The target is 5-hydroxyisourate hydrolase: MAESRISTHVLDIAQGRPAQGMPITLEGQGLAGIWTVLGKSRTDMDGRSDDLYPANLRLQAGIYRLTFEVSTYFRSQNVTTFYPEVVVLFSLRDVTQPYHIPLLLSPFGYSTYRGS

The starting binder is a nanobody, numbered sequentially along its chain: QVQLQESGGGLVQAGGSLRLSCAASGRTISNYLMGWYRQAPGKEREFVATILSPANIHYADSVKGRFTISRDNAKNTVYLQMNSLKPEDTAVYYCAAVDVRPRYDRGGGGSAFHYWGQGTQVTVSS

Backbone model:
């Protein structure tokens, strides 16, 4: 099984645990600025998603976005959040390596960074 | 594989200061998200502070301006400097570590939330 070229890790920092079961969508931007869904996933028991980028496609340079359905996760925890979702827009130029883009999440704040 | 041991707790009068330490063993924690959490009797555990890097530090609103989290990677240790302590700060303080590296980096696998210390008691008398 091929490793996902784009991965993420969601941590519920308010509770000090992974955010399991969060729906995530990865999209790539094509010609004319049109977004195409590349993958949909839910975070696993470790808060990770490694199945977002299609295994049979080469990584392509371009603009991407990750959409984290934050409210779905917090609703399952009976917690109110400021965010219906969090969207992280990023650009890739070097296609010879995979990318890891974690989300450090609380109900009223978040942080993201390039992990690789 | 990572063991965390907190120290530096104790009894202190309101307005005083304490410095908590969290020493890690088993693995280097320089790439971990490190945090402090606390639990008062009869209450749920609550977030206090996290540090990933000097540019990525977060505090609970209730401790901003009074508490400072820091790390010393050479000593594999995380600190919590607590100033202007209040009776409401009375709790057991826990250190936690989360490995945020991707799975394809072989040092980063597994469930990171299994790394919690045993806690150190902080009691602030009025």
């Amino acid at each position: 099984m091929a490793e996902s070229r784009i991965s993420t890790h969601v941590l519920d920092i308010a509770q000090g645990r992974p955010a399991q079961g969060m729906p995530i969508t990865l999209e790539g931007q094509g010609l004319a600025g049109i977004w195409t869904v590349l993958g949909k996933s839910r975070t696993d028991m470790d808060g990770r998603s490694d199945d977002l980028y299609p295994a049979n496609l080469r990584l392509q340079a371009g603009i991407y976005r990750l959409t984290f359905e934050v409210s779905t996760y917090f609703r399952s925890q009976n917690v109110t959040t400021f965010y219906p979702e969090v969207v992280v827009l990023f650009s890739l130029r070097d296609v010879t390596q995979p990318y890891h883009i974690p989300l450090l999440l609380s109900p009223f704040g978040y942080s993201t960074y390039r992990g690789s | 594989q990572v063991q965390l041991q907190e120290s530096g707790g104790g009894l202190v009068q309101a307005g005083g200061s304490l410095r908590l330490s969290c020493a890690a063993s088993g693995r280097t924690i320089s790439n971990y998200l490190m945090g402090w959490y606390r639990q008062a009797p009869g209450k749920e555990r609550e977030f206090v502070a996290t540090i990933l890097s000097p540019a990525n530090i977060h505090y609970a609103d209730s401790v901003k301006g009074r508490f400072t989290i820091s790390r010393d990677n050479a000593k594999n240790t995380v600190y919590l400097q607590m100033n202007s302590l209040k009776p409401e700060d009375t709790a057991v303080y826990y250190c936690a570590a989360v490995d945020v590296r991707p799975r394809y980096d072989r040092g980063g696998g597994g469930s990171a939330f299994h790394y919690w210390g045993q806690g150190t008691q902080v009691t602030v008398s009025s």

All structures and binding effects here are computed predictions rather than measurements.

After P102G in its CDR3, does the binder bind the target more or less avidly?

Prediction: Far less avidly, it seems. The proline rests against target H100, whereas the glycine variant cannot be placed reliably on the target. Losing the rigid ring may cost both that contact and the loop's shape. The starting design remains the incumbent, the best so far.

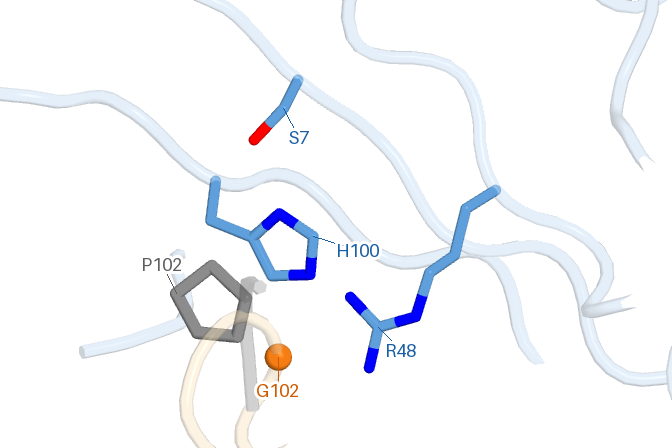
Binder P102G near target S7, R48 and H100, with the old side chain gray, the new one orange and target residues blue. These views use one predicted model apiece and draw its polar contacts as dashes; the discussion ignores those that don't recur across predictions.

In which direction does H114F, in the binder's CDR3, shift affinity?

Prediction: Upward; affinity likely rises. Histidine has no lasting partner, but phenylalanine lies against target L11, G16, R17 and P18. A nonpolar ring probably suits the leucine and proline of this patch better. H114F joins the incumbent.

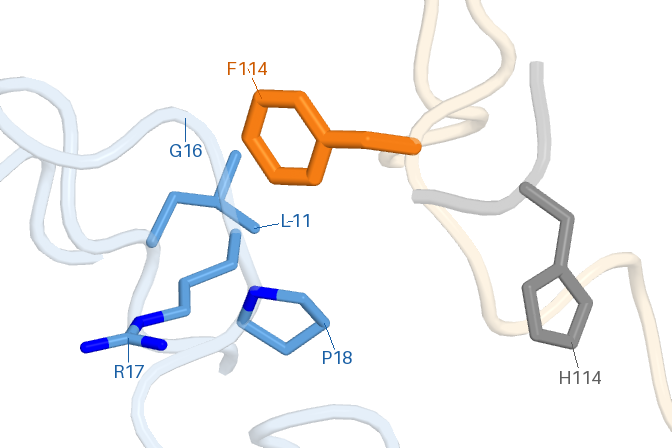
Binder H114F beside target L11, G16, R17 and P18, with the old binder overlaid on the new pose.

Is the interaction likely to be reinforced by the binder replacements N56I in CDR2 and A112S in CDR3?

Prediction: Yes, likely reinforced. N56 only grazes target L104, S111 and Y113, while isoleucine settles against Y113. Serine keeps alanine's contact with target D46, reaches P18, and hydrogen-bonds to H9, R48 and the D46 backbone.

Elsewhere, binder T50 meets target I13 and binder Y104 bonds to target S116, while binder V100 loses a backbone hydrogen bond to target H100. Both replacements look well matched to their surroundings, though neither can be credited alone. Both enter the incumbent.

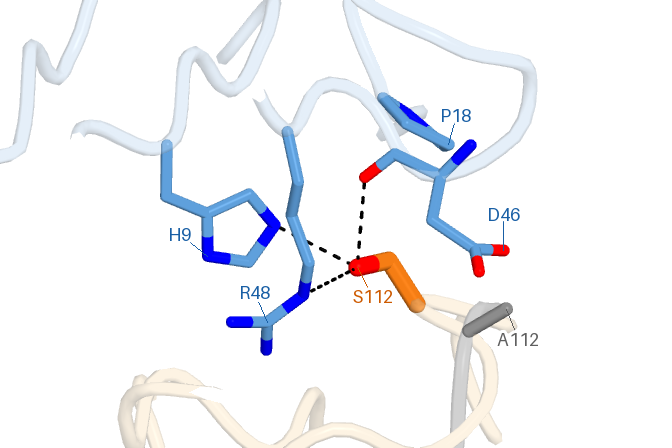
Binder A112S among target H9, P18, D46 and R48.

Would you expect V100I and R103D, both in CDR3, to help this binder engage the target?

Prediction: No, they should greatly hinder engagement. Isoleucine turns valine's glancing contacts with target L11 and Y113 into firmer ones. But aspartate trades arginine's salt bridges to target D44, D46 and D50 for one to R48. Binder R106 also ends up near the like-charged target R48, and binder S112 stops resting against target D46. Placing an acid among acids is the likelier cause, although the pair is tested together. The incumbent stays.

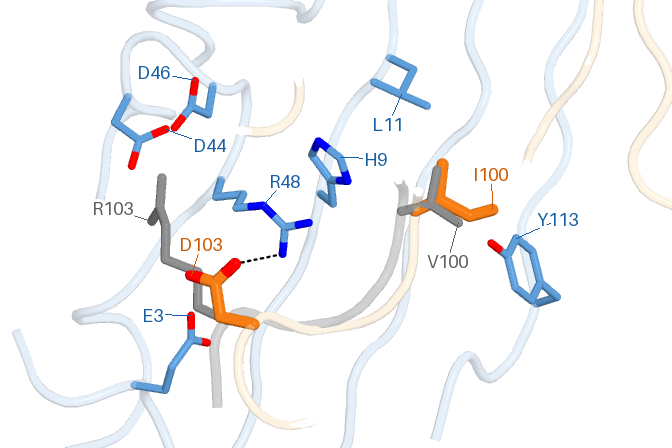
Binder R103D and V100I with target L11, D44, D46, R48 and Y113.

Does F114W in CDR3 strengthen the binder's hold on the target?

Prediction: No, modelled binding stays roughly where it is. Tryptophan covers the same target residues as phenylalanine: L11, G16, R17 and P18. The larger ring apparently finds nothing extra to grip, so F114 stays.

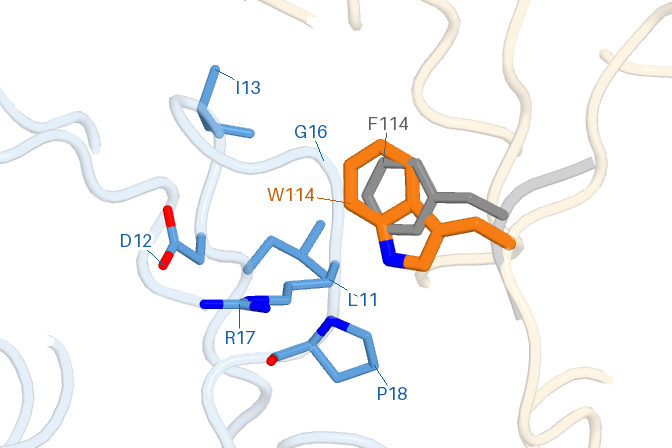
Binder F114W against target L11, G16, R17 and P18.

With R103H and G109D in its CDR3, does the binder attach more or less avidly?

Prediction: Less avidly, it seems. Histidine still leans on target R48 and hydrogen-bonds to D50, but the salt bridges to D44, D46 and D50 vanish, as expected of a shorter, mostly neutral side chain. Binder G109 skims target R48, whereas aspartate there finds no stable partner, and binder T50 loses target I13. The lost bridges may explain the decline, but G109D could contribute. Neither is kept.

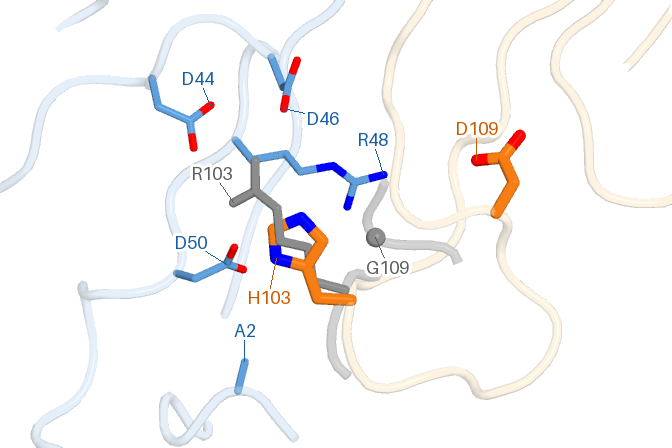
Binder R103H and G109D near target D44, D46, R48 and D50.

Which way does affinity move with Y104F in the binder's CDR3?

Prediction: Neither way; affinity is likely unchanged. The ring still meets target P98, while removing the hydroxyl ends the hydrogen bond to target S116. Binder T50 also parts from target I13. Neither lost contact seems to matter much, and the incumbent keeps Y104.

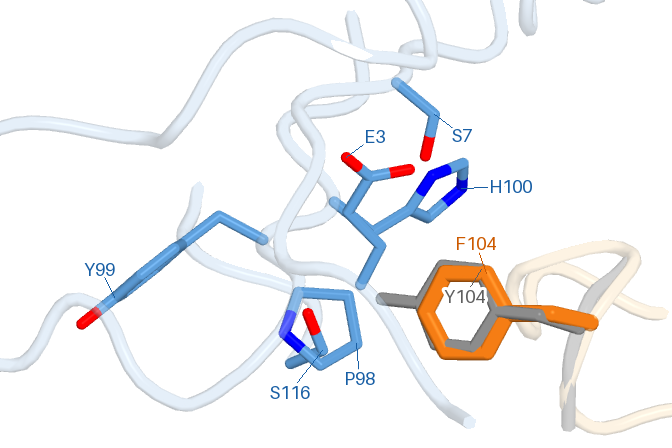
Binder Y104F with target E3, P98 and S116.

Is S111G, in the binder's CDR3, likely to reinforce the interaction?

Prediction: No, it is likely left as is. Serine hydrogen-bonds to target D46, while glycine makes no persistent contact, and binder T50 again loses target I13. Water may readily substitute for the serine's bond. The incumbent is unchanged.

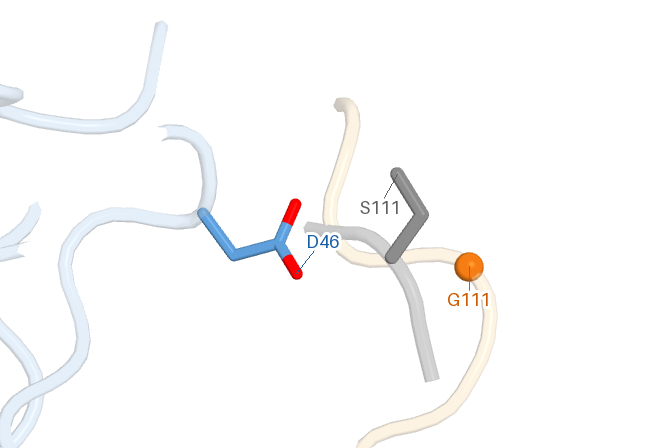
Binder S111G beside target D46.

Should H58Q in CDR2 help the binder engage the target?

Prediction: Yes, it should help. Histidine sits against target L104 and hydrogen-bonds to target S111. Glutamine exchanges these for a hydrogen bond to the L104 backbone. Its flexible amide may achieve better geometry than the ring can, suggesting that a well-placed bond can outweigh broader contact. H58Q joins the incumbent.

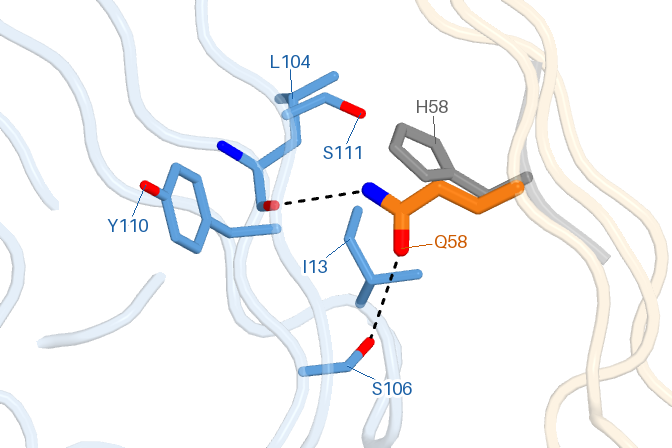
Binder H58Q near target L104, S106 and S111.

Does R101Y in CDR3 tighten the binder's grip?

Prediction: No, computed binding gets much weaker. Both residues hydrogen-bond through their backbone to target R48, so the contacts do not explain the drop. The incumbent retains R101.

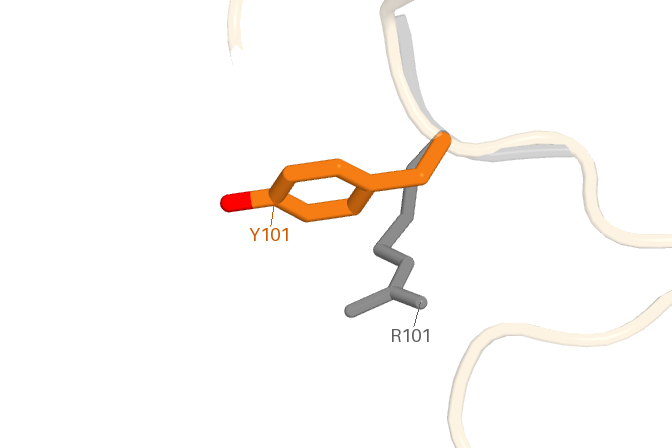
Binder R101Y, with no target residue near enough to draw.

After F113E in its CDR3, does the binder hold the target more or less avidly?

Prediction: Apparently neither; binding looks unchanged. Phenylalanine has no consistent contact, and glutamate merely brushes target P18. A position so peripheral can apparently accept very different chemistry. F113 stays.

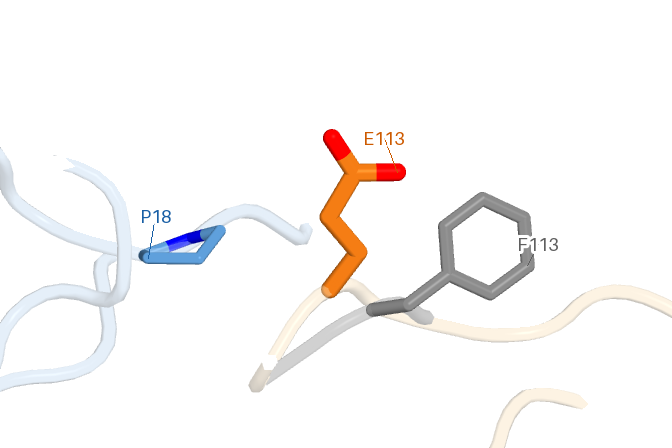
Binder F113E near target P18.

In which direction does P102Y, in the binder's CDR3, move affinity?

Prediction: Downward; affinity likely drops. Tyrosine preserves proline's contact with target H100, adds S7, and forms a backbone-to-backbone hydrogen bond with S116. Binder Y104 and F113 also gain contacts with target R48 and P18, respectively. Yet neighboring binder R103 loses its salt bridges to target D44 and D46, even as it escapes the like charge of R48. Together with the glycine round, this suggests that proline holds the loop in a useful shape. P102 stays.

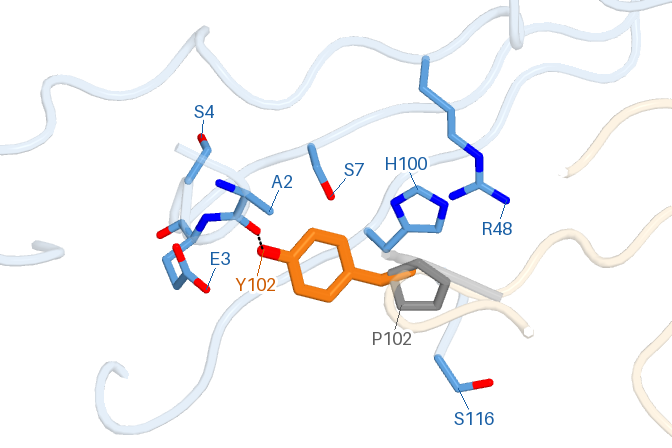
Binder P102Y with target S7, R48, H100 and S116.

Is the interaction likely to be reinforced by I56L in the binder's CDR2?

Prediction: No, likely left as is. Either side chain nestles against target Y113, whose ring seems indifferent to where a hydrocarbon of this size branches. The incumbent keeps I56.

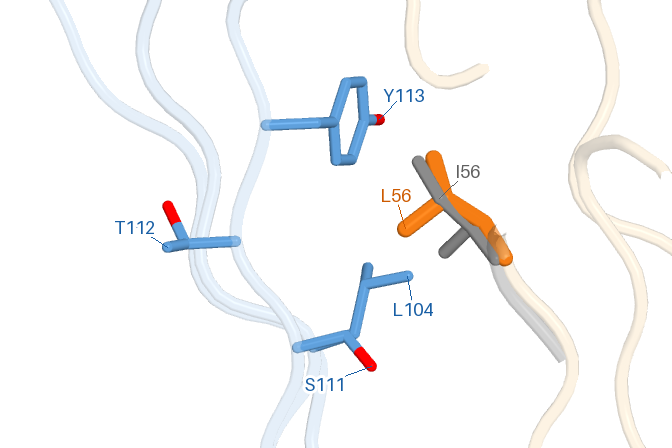
Binder I56L beside target L104, S111 and Y113.

Would you expect F114Y in CDR3 to help this binder engage?

Prediction: No, engagement seems unaffected. Tyrosine, like phenylalanine, lies across target L11, G16, R17 and P18. The ring probably does the work, with the hydroxyl adding little. F114 remains.

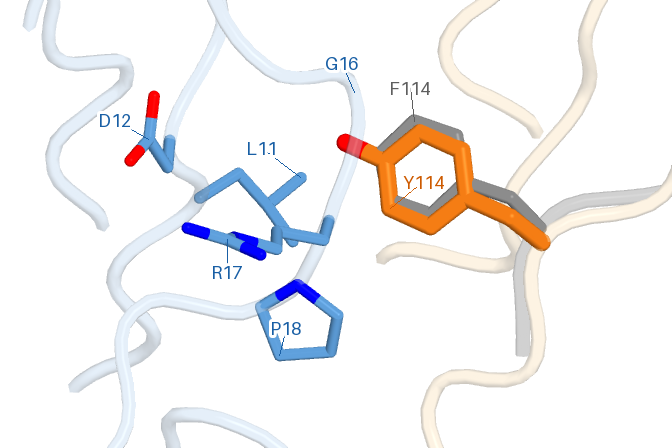
Binder F114Y against target L11, G16, R17 and P18.

Does G110Y in CDR3 strengthen the binder's hold?

Prediction: No, modelled binding stays about level. Glycine lightly brushes target D46 and R48, and tyrosine only skims R48, so the added bulk seems to go unused. Binder S111 gains a hydrogen bond to target D46 without evident benefit. The incumbent stands.

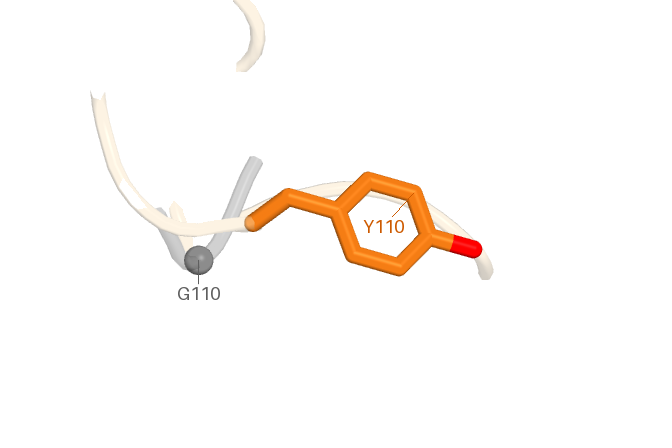
Binder G110Y, with no target residue within drawing range.

After R103M in its CDR3, does the binder bind more or less avidly?

Prediction: Less avidly, it seems. Methionine preserves the contact with target R48 but cannot form salt bridges to D44, D46 and D50. Binder S112 also loses a backbone hydrogen bond to target D46. This round isolates position 103, and it suggests that length without positive charge is insufficient, consistent with the aspartate and histidine variants. R103 stays.

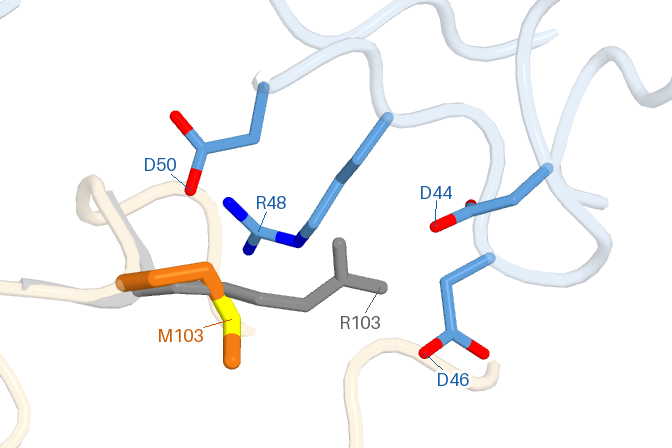
Binder R103M among target D44, D46, R48 and D50.

Which way does T50A, in the binder's CDR2, shift affinity?

Prediction: Neither way; affinity is likely unchanged. Threonine touches target I13 and the smaller alanine falls short, so this contact appears dispensable. The incumbent keeps T50.

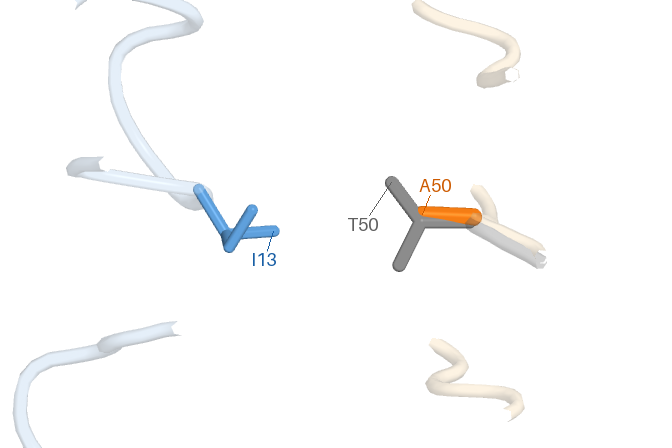
Binder T50A beside target I13.

The best design overall carries N56I, H58Q, A112S and H114F, and is predicted to bind far better than the start, with a confidently modelled interface.

Its sequence is: QVQLQESGGGLVQAGGSLRLSCAASGRTISNYLMGWYRQAPGKEREFVATILSPAIIQYADSVKGRFTISRDNAKNTVYLQMNSLKPEDTAVYYCAAVDVRPRYDRGGGGSSFFYWGQGTQVTVSS

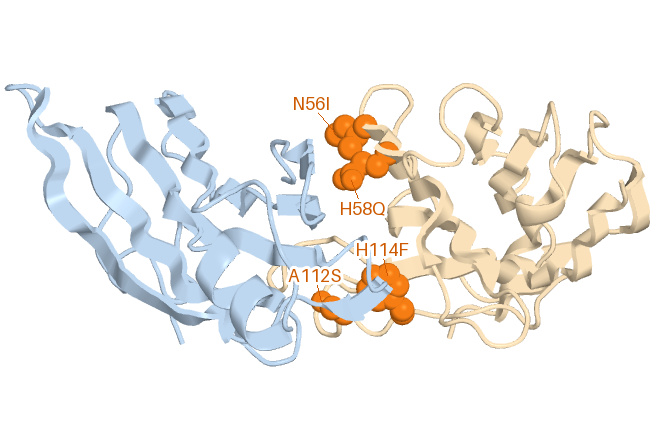
The whole final complex, with the target pale blue, the binder pale orange and side chains that differ from the start as orange spheres.

What, then, does this target want from a binder? In CDR3, the predictions favor arginine at 103, facing the acidic target residues D44, D46 and D50, with proline at 102 against target H100. They also favor arginine over tyrosine at 101, for reasons the contacts leave open. Binder position 114 calls for a largely nonpolar aromatic ring over target L11 and G16 to P18, with phenylalanine, tyrosine and tryptophan serving about equally.

In CDR2, the predictions favor glutamine at 58, bonding to the backbone of target L104. Isoleucine or leucine at 56, against target Y113, is favored jointly with CDR3 serine at 112, whose small polar side chain fits among target H9, D46 and R48.

Binder positions 50, 104, 110, 111 and 113 tolerate the replacements tried, with no predicted gain. The changes to avoid are those that disturb the binder's R101, P102 and R103, whether by removing positive charge or by giving up the proline, even when new contacts appear in exchange.